Side-chain substitutions at a nanobody interface with a putative pterin-4-alpha-carbinolamine dehydratase

The starting design is a 116-residue nanobody (VHH) that sits against a helix and the neighbouring loop and strand of its target, a putative pterin-4-alpha-carbinolamine dehydratase from Planctomycetota. All structures and binding effects described here are model predictions, and experiments might show otherwise.

Target sequence: MNGTSANALREKSCKPCEGGTEPLERDKVEQTLAELNGWDLDEGGKMIRRKWATRDFKTAVEFVNRVADVAEQEQHHPDLHLTGYRNVTIELTTHAIDGLSENDFIVAAKIDDLPVTLKKEQG

Starting nanobody sequence: QVQLQESGGGLVQAGGSLRLSCVASGRSISGIYMVWFRQAPGKERKFVAAIYGSSTYYAESVKGRFTISRDNAKNTVHLQMNSLKPEDTAVYYCHSRDSERGAGYWGKGTQVTVSS

Predicted complex (target, then binder):
Amino acid sequence: MNGTSANALREKSCKPCEGGTEPLERDKVEQTLAELNGWDLDEGGKMIRRKWATRDFKTAVEFVNRVADVAEQEQHHPDLHLTGYRNVTIELTTHAIDGLSENDFIVAAKIDDLPVTLKKEQG
Amino acid sequence: QVQLQESGGGLVQAGGSLRLSCVASGRSISGIYMVWFRQAPGKERKFVAAIYGSSTYYAESVKGRFTISRDNAKNTVHLQMNSLKPEDTAVYYCHSRDSERGAGYWGKGTQVTVSS
């Protein structure tokens, strides 16, 4: 179930958010987030975010570069944060509409499909 | 890694109440996003209510009738459902999101049937 909707998002291409595009309603945002597994809303409900604790610094940089490739291909750019030498936080929002659009979820789904080596989970 | 188990469903007459519970194991729920969804036969899964930190959110169709809450000591999320209507009939699923670990989890669901 969850992979089917994420697969549909990954197959789409971002469209420009021109005048008349409205932010997605909360119900739609929640339903779409459920398909991605691991992205959250911020407290304002206008941004989605996910974190990766990668294996090491070089892994983090390589992952960020792959994210940049997706962002450039889609012409929709997340905020990227590399902190603590190996922790990557990615945030997606659509500034033009002060909220979330399908583009945010398309890019999120494509980022989820990128190869990345994580540190082993330690409780 | 996280396992979710719903309970509290059943058959109830319209106007009645039910309290659903979702017990989590494998990790504390105090810092993660918890959501209830429901799915009626032949329909797509729909958002019902969410809790994250101190904030709660509700679908318009349940606002004022349903209350989501969290008991961190029991690692449990509740959905208090009042003034139930036949259209609330569905399987109710507990869902958890954890962006710090990049993971999401689903329970197996609990059936709620509201008779008119």
């Amino acid at each position: 179930m969850n992979g089917t909707s994420a697969n549909a998002l990954r197959e789409k291409s971002c469209k420009p958010c021109e005048g008349g595009t409205e932010p997605l309603e909360r119900d739609k945002v929640e339903q779409t987030l459920a398909e991605l597994n691991g992205w959250d809303l911020d407290e304002g409900g206008k941004m989605i975010r996910r974190k990766w604790a990668t294996r090491d610094f070089k892994t983090a940089v390589e992952f960020v570069n792959r994210v940049a490739d997706v962002a450039e291909q889609e012409q929709h750019h997340p905020d990227l944060h590399l902190t603590g030498y190996r922790n990557v936080t990615i945030e997606l929002t659509t500034h033009a509409i002060d909220g979330l659009s399908e583009n945010d979820f398309i890019v999120a789904a494509k980022i989820d499909d990128l190869p990345v080596t994580l540190k082993k989970e330690q409780g | 890694q996280v396992q979710l188990q719903e309970s509290g469903g059943g058959l109830v007459q319209a106007g009645g109440s039910l309290r659903l519970s979702c017990v989590a194991s494998g990790r504390s729920i105090s810092g993660i996003y918890m959501v209830w969804f429901r799915q009626a036969p032949g329909k797509e899964r729909k958002f019902v209510a969410a809790i994250y930190g101190s904030s709660t959110y509700y679908a318009e169709s349940v606002k004022g009738r349903f209350t989501i809450s969290r008991d961190n000591a029991k690692n449990t999320v509740h959905l208090q459902m009042n003034s139930l209507k036949p259209e609330d009939t569905a399987v109710y699923y507990c869902h958890s999101r954890d962006s710090e670990r990049g993971a999401g989890y689903w329970g197996k669901g609990t059936q709620v049937t509201v008779s008119s």

Residues are numbered sequentially along each chain, without an antibody numbering scheme. The nanobody's framework covers the target helix, with Phe37 against target Glu30, Gln31 and Ala34, and Trp106 against target Ala34. Framework Phe47 rests on target Asp27 and Glu30, and its backbone hydrogen-bonds to target Gln31. Tyr33 of CDR1 hydrogen-bonds to target Arg26 and lies against target Asp40, while Tyr57 of CDR2 leans on the same arginine.

In CDR3, Arg97 forms salt bridges with target Glu30 and Asp40, packs against target Leu33 and Asp40, and hydrogen-bonds to the backbone of target Trp39. Further along this loop, Ser99 pairs backbone to backbone with target Lys51, Glu100 forms a salt bridge with that lysine, and Arg101 forms another with target Glu121. Each mutant is compared with its parent, the best design at that point.

The predicted affinity of Y105L is lower than that of the parent. Neither tyrosine nor leucine at this CDR3 position keeps a steady contact with the target. Nearby, binder Arg97 loses its salt bridge with target Asp40 and gains a hydrogen bond to the backbone of target Glu30, while binder Gly102 makes a backbone pairing with target Gly38. The tyrosine may therefore act indirectly, supporting the loop shape that positions the arginine.

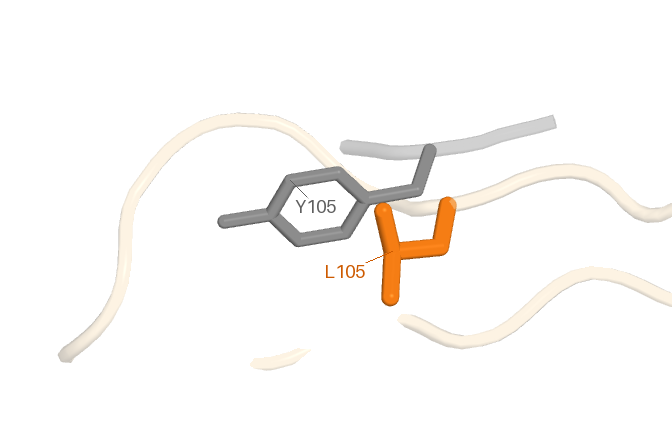
Y105L, with the old side chain in gray and the new in orange; target residues, blue in the close-ups, are too distant to appear here. Only one of the repeated predictions is pictured each time, with dashes for its possible hydrogen bonds; the discussion ignores those that don't recur across predictions.

On substitution of the same tyrosine by proline, Y105P, modelled binding drops sharply. The mutant cannot be placed on the target with confidence, so there are no new contacts to compare. Proline removes the aromatic ring and restricts the backbone, either of which could disturb CDR3. Binder Tyr105 is retained.

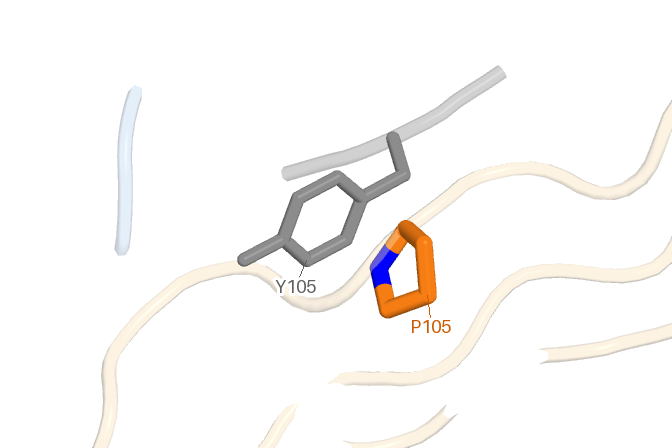
Y105P, with no target residue near enough to be drawn.

The Y57H mutant is predicted to engage the target more strongly than the parent does. Where the CDR2 tyrosine only leaned on target Arg26, histidine both packs against it and hydrogen-bonds to it. An unprotonated imidazole nitrogen can accept a hydrogen bond from arginine, which plausibly accounts for some of the gain. Binder Tyr33 also acquires a hydrogen bond to the backbone of target Asp42. Y57H is carried forward.

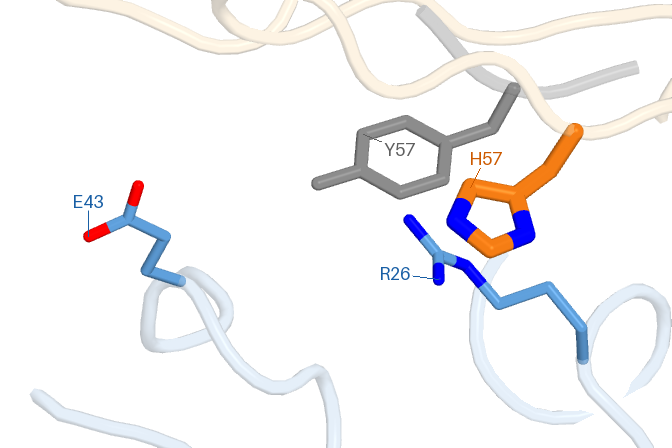
Y57H beside target Arg26 and Glu43.

With R97K, the modelled complex seems more loosely bound. Binder Arg97 bridges target Glu30 and Asp40, whereas lysine pairs with neither, instead hydrogen-bonding to the backbone of target Leu33 and Leu36 while still resting on Leu33. Binder Tyr33 trades its bond to target Asp42 for one to Glu30, and binder Tyr52 gains contacts with target Leu41 and Arg49. Positive charge alone appears insufficient, probably because spanning both carboxylates takes the broad guanidinium group of arginine.

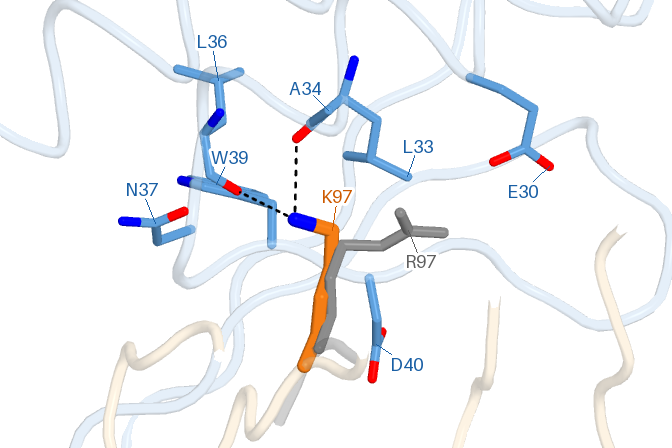
R97K among target residues including Glu30, Leu33, Leu36 and Asp40.

The predicted interaction with the target benefits from E100D. The CDR3 glutamate forms a salt bridge with target Lys51, whereas aspartate, shorter by a methylene group, hardly reaches it. The contacts do not explain the gain, although the result suggests that this salt bridge is dispensable, as exposed ion pairs competing with water often are. The parent now carries Y57H/E100D.

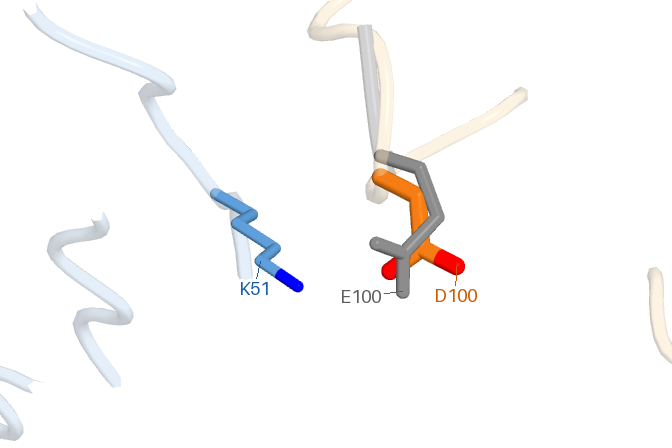
E100D next to target Lys51.

If D98Y is applied to this parent, binding is expected to fall steeply. Asp98 of CDR3 only grazes target Gly38, yet the tyrosine mutant has no reliable bound arrangement. So slight a contact cannot readily explain the loss. The aspartate may help to shape the loop beside binder Arg97 in a way that a bulky, neutral ring cannot.

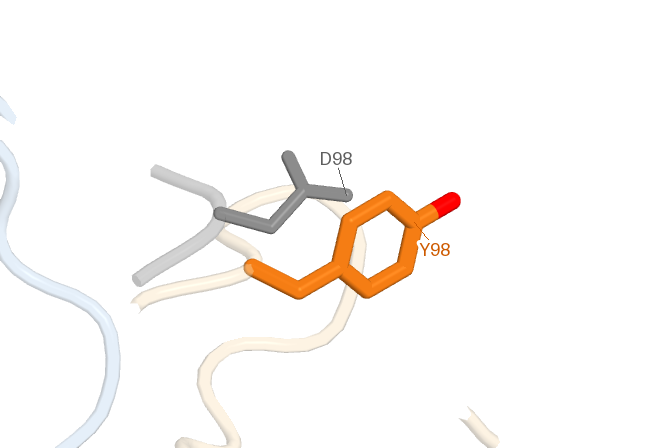
D98Y, with no target residue within drawing distance.

Computed affinity for D100W shows a large decline from the parent. In place of the aspartate's marginal contact with target Lys51, tryptophan lies against both Lys51 and Ala53 of the target. Binder Tyr33 gains a hydrogen bond to target Arg26, and binder Arg101 gains packing and a salt bridge with target Glu121, but binder Arg97 no longer packs against target Asp40. Added contacts are a poor guide here. One reading is that the position suits a short polar side chain, and that bulk shifts the loop at a more important site.

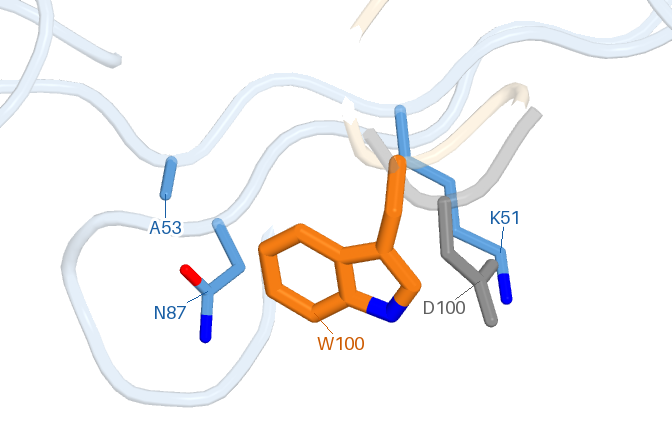
D100W with target Lys51, Ala53 and Asn87.

When R97H is tried, binding drops heavily according to the model. Histidine still touches target Leu33 and hydrogen-bonds to the backbone of target Trp39, but the salt bridges to target Glu30 and Asp40 are gone. These acids take hydrogen bonds from binder Tyr33 and Ser99, respectively, while Tyr33 releases target Asp42 and binder Phe37 leaves target Glu30. Being short and mostly neutral, histidine presumably offers neither the reach nor the charge that this acidic patch favors.

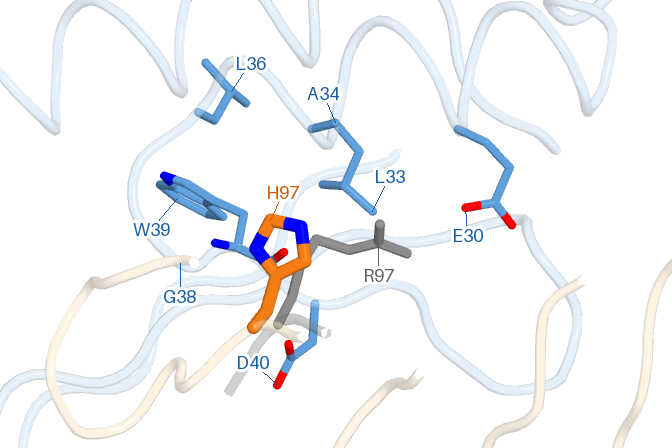
R97H among target residues including Glu30, Leu33, Trp39 and Asp40.

The V35P mutant is computed to engage the target far less strongly than the parent. Binder Val35, at the end of CDR1, makes only glancing contact with target Glu30, and the proline mutant's placement is uncertain. Valine suits an extended strand, whereas proline lacks the amide hydrogen needed for strand pairing, so the damage may lie in the nanobody's own structure.

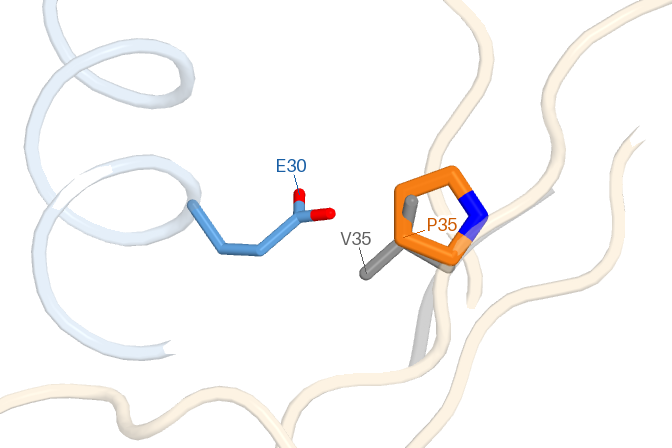
V35P near target Glu30.

With S99K, the complex appears much more loosely bound in the prediction. In the parent, binder Ser99 lies against target Arg49 and shares a backbone hydrogen bond with target Lys51; with lysine, no dependable binding geometry emerges. Backbone pairing draws the chains close together, and a long cationic side chain may be both crowded and repelled beside these basic target residues.

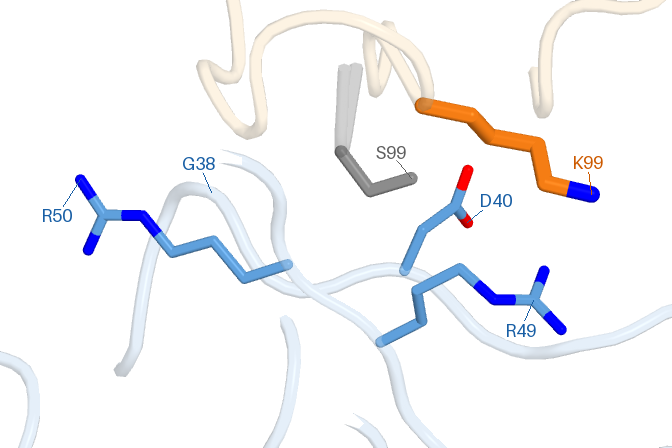
S99K with target Gly38, Asp40, Arg49 and Arg50.

The modelled interaction suffers greatly from A50H. Ala50 of CDR2 just brushes target Arg26 and Glu30, while histidine packs against Glu30 and hydrogen-bonds to it. However, the hydrogen bonds from binder Tyr33 to the backbone of target Asp42, and from the backbone of binder Phe47 to target Gln31, both disappear. The larger residue may act as a wedge, making a local contact at the expense of the surrounding fit.

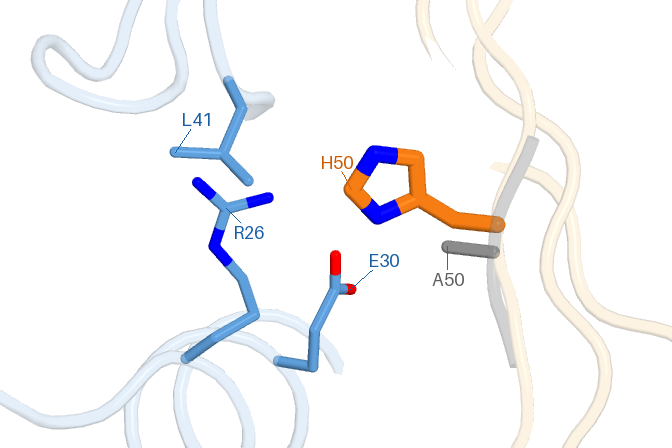
A50H facing target Arg26, Glu30 and Leu41.

If Y33W is introduced, predicted binding goes up. The CDR1 tyrosine rests on target Leu41 and hydrogen-bonds to the backbone of target Asp42. Tryptophan preserves both interactions and also lies against target Arg26, while binder Phe47 gains packing on target Gln31. The indole probably suits this site because it retains a hydrogen-bond donor while offering a wider aromatic face to the arginine. The parent becomes Y33W/Y57H/E100D.

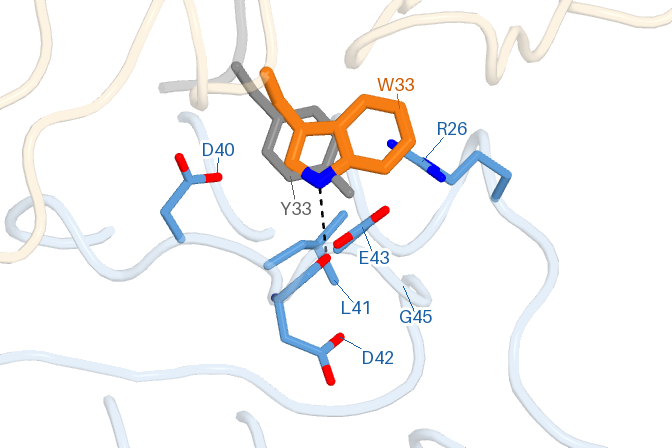
Y33W with target residues including Arg26, Leu41 and Asp42.

The affinity predicted for V35Y is far below that of the new parent. Binder Val35 now packs against target Glu30, and tyrosine keeps this contact while adding a hydrogen bond to target Asp40. The backbone of binder Arg45 gains a bond to target Gln31, but binder Phe37 and Phe47 both lose their packing on that glutamine. The large ring seems to unseat the framework from the helix, a cost that the new hydrogen bonds apparently do not repay.

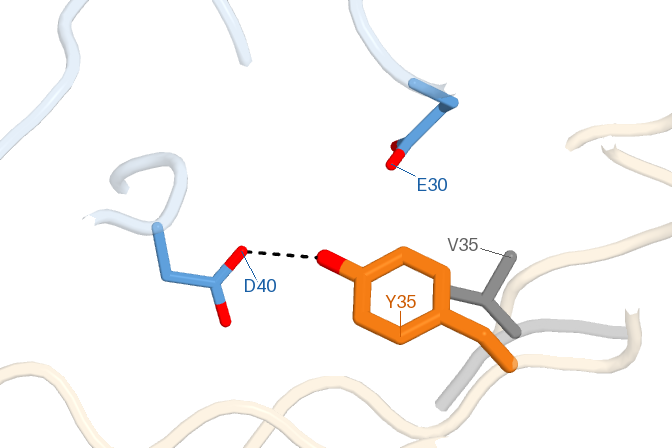
V35Y beside target Glu30 and Asp40.

On introducing R101K, modelled binding holds about steady. Arg101 of CDR3 has only a marginal contact with target Glu121 in this parent, and lysine has no persistent partner. The position probably contributes little direct binding, although this exchange preserves the charge and so does not test it. The parent is unchanged.

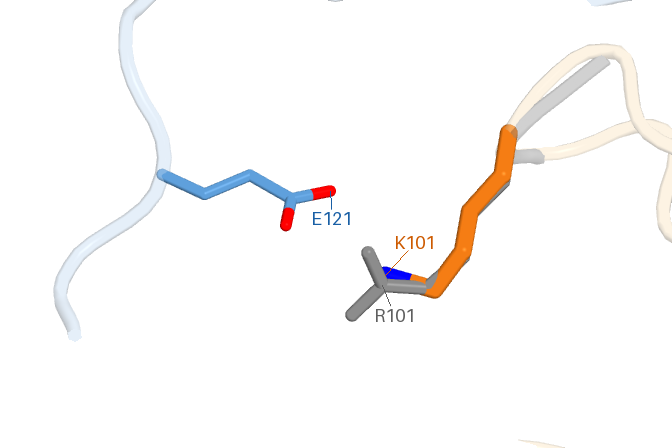
R101K near target Glu121.

The D100N mutant is expected to engage the target about as strongly as the parent. Aspartate and asparagine are similar in size, and each only skims target Lys51. Together with the poorer predictions for glutamate and tryptophan, this suggests that compactness matters more here than negative charge. Binder Asp100 stays.

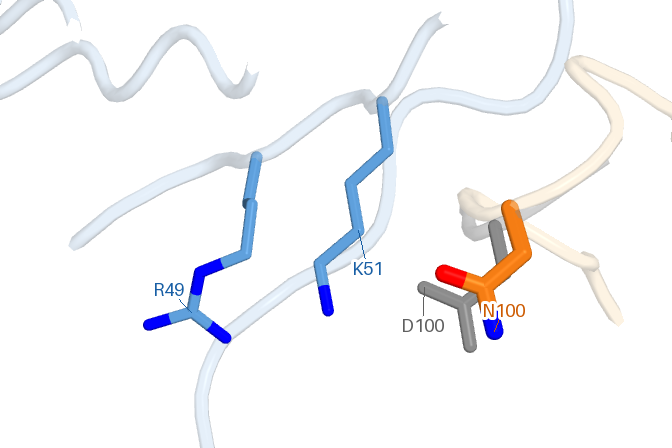
D100N with target Arg49 and Lys51.

With R97W, the computed complex seems far more loosely bound. Tryptophan cannot reproduce the arginine's salt bridges with target Glu30 and Asp40, and the model finds no convincing way to seat the mutant. As with lysine and histidine, the likely deficit is the absence of a long, charged group able to serve both acids, here compounded by a rigid, bulky ring.

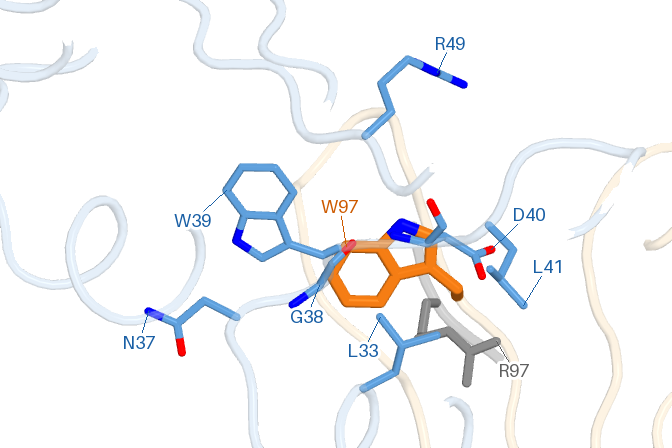
R97W laid onto the parent's pose, with target residues including Leu33, Trp39, Asp40 and Arg49.

The predicted interaction suffers severely from V35K. Although binder Val35 rests against target Glu30, placing a positive charge near this acid yields no trustworthy bound structure. Lysine may be too long for the space and costly to strip of water. Taken with proline and tyrosine, it points to a need for a compact, nonpolar residue compatible with a regular backbone.

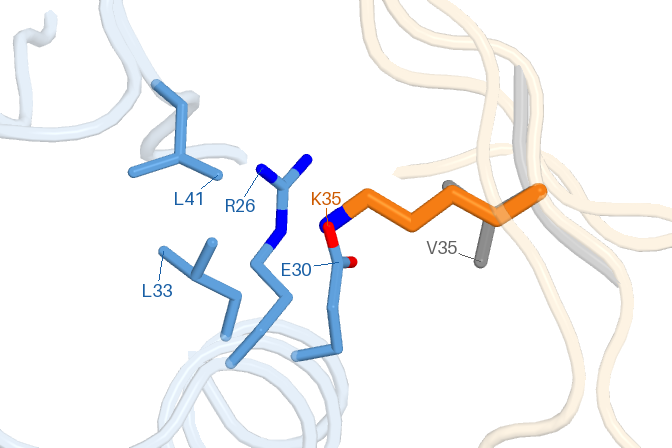
V35K superimposed on the parent's pose, with target Arg26, Glu30, Leu33 and Leu41.

If G104R is applied, binding is predicted to stay roughly flat. Gly104 of CDR3 scarcely meets target Gly38, whereas arginine hydrogen-bonds to the backbone of target Ala34 and Leu36 and lies against Leu36. Binder Arg97 also gains a bond to the backbone of target Trp39. The cost of ordering and desolvating a flexible side chain may cancel these additions, and the substitution is not kept.

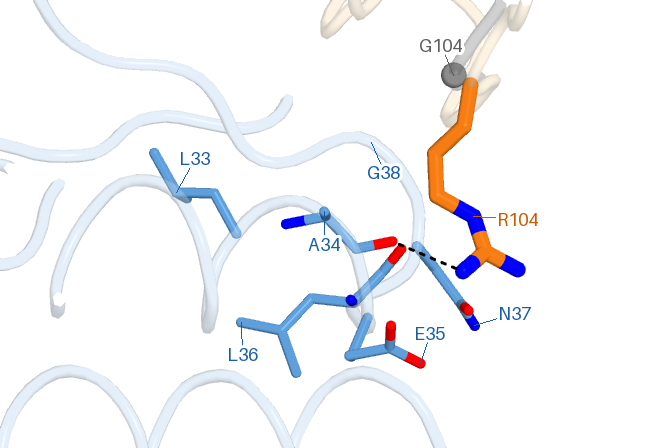
G104R along the target segment from Leu33 to Gly38.

The computed affinity of Y52F shows no clear departure from the parent. Both tyrosine and phenylalanine at this CDR2 position lie against target Glu43, which suggests that the ring supplies the contact and the hydroxyl adds little. The parent keeps Tyr52.

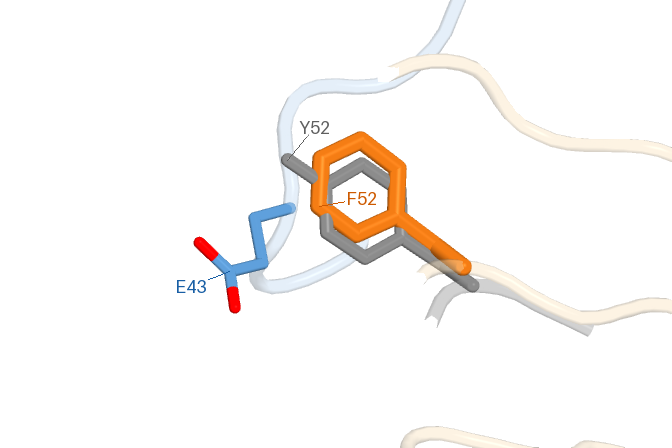
Y52F against target Glu43.

The best design overall is Y33W/Y57H/E100D, which is predicted to bind far better than the starting nanobody and has a confidently modelled interface.

Final nanobody sequence: QVQLQESGGGLVQAGGSLRLSCVASGRSISGIWMVWFRQAPGKERKFVAAIYGSSTHYAESVKGRFTISRDNAKNTVHLQMNSLKPEDTAVYYCHSRDSDRGAGYWGKGTQVTVSS

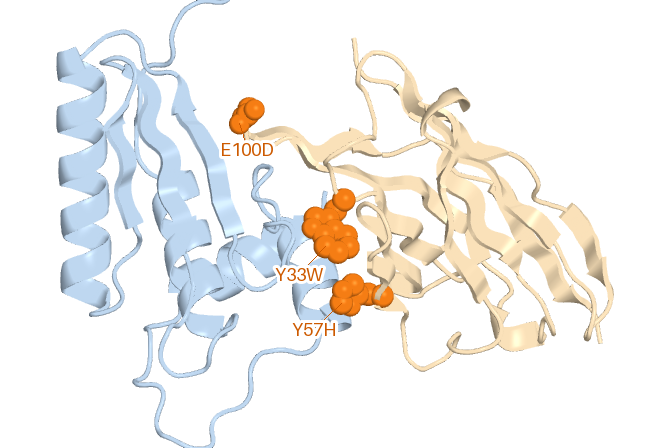
The whole final complex, with the target in pale blue, the binder in pale orange and the side chains changed by Y33W/Y57H/E100D as orange spheres.

Against this target, the predictions favor an arginine at binder position 97, spanning target Glu30 and Asp40, with framework Phe37, Phe47 and Trp106 seated on the helix, although those aromatic residues were not themselves varied. Around target Arg26 they favor rings that combine packing with hydrogen bonding: histidine at binder position 57, and tryptophan at binder position 33, which also reaches target Leu41 and the backbone of Asp42. Small residues are preferred where the chains appear to approach closely, namely binder Val35, Ala50 and Ser99, the last pairing with the backbone of target Lys51. Binder position 100 does best with a short polar side chain, either aspartate or asparagine.

The predictions tolerate Y52F, R101K and G104R without rewarding them. They disfavor replacing binder Arg97, even with lysine, adding bulk at binder positions 35, 50, 99 or 100, and placing proline at 35 or 105. They also favor keeping binder Asp98 and Tyr105, which may support CDR3 despite having little contact with the target. A new contact is generally not worth making if it loosens the framework's packing on the helix or the arginine's hold on the target's acidic patch.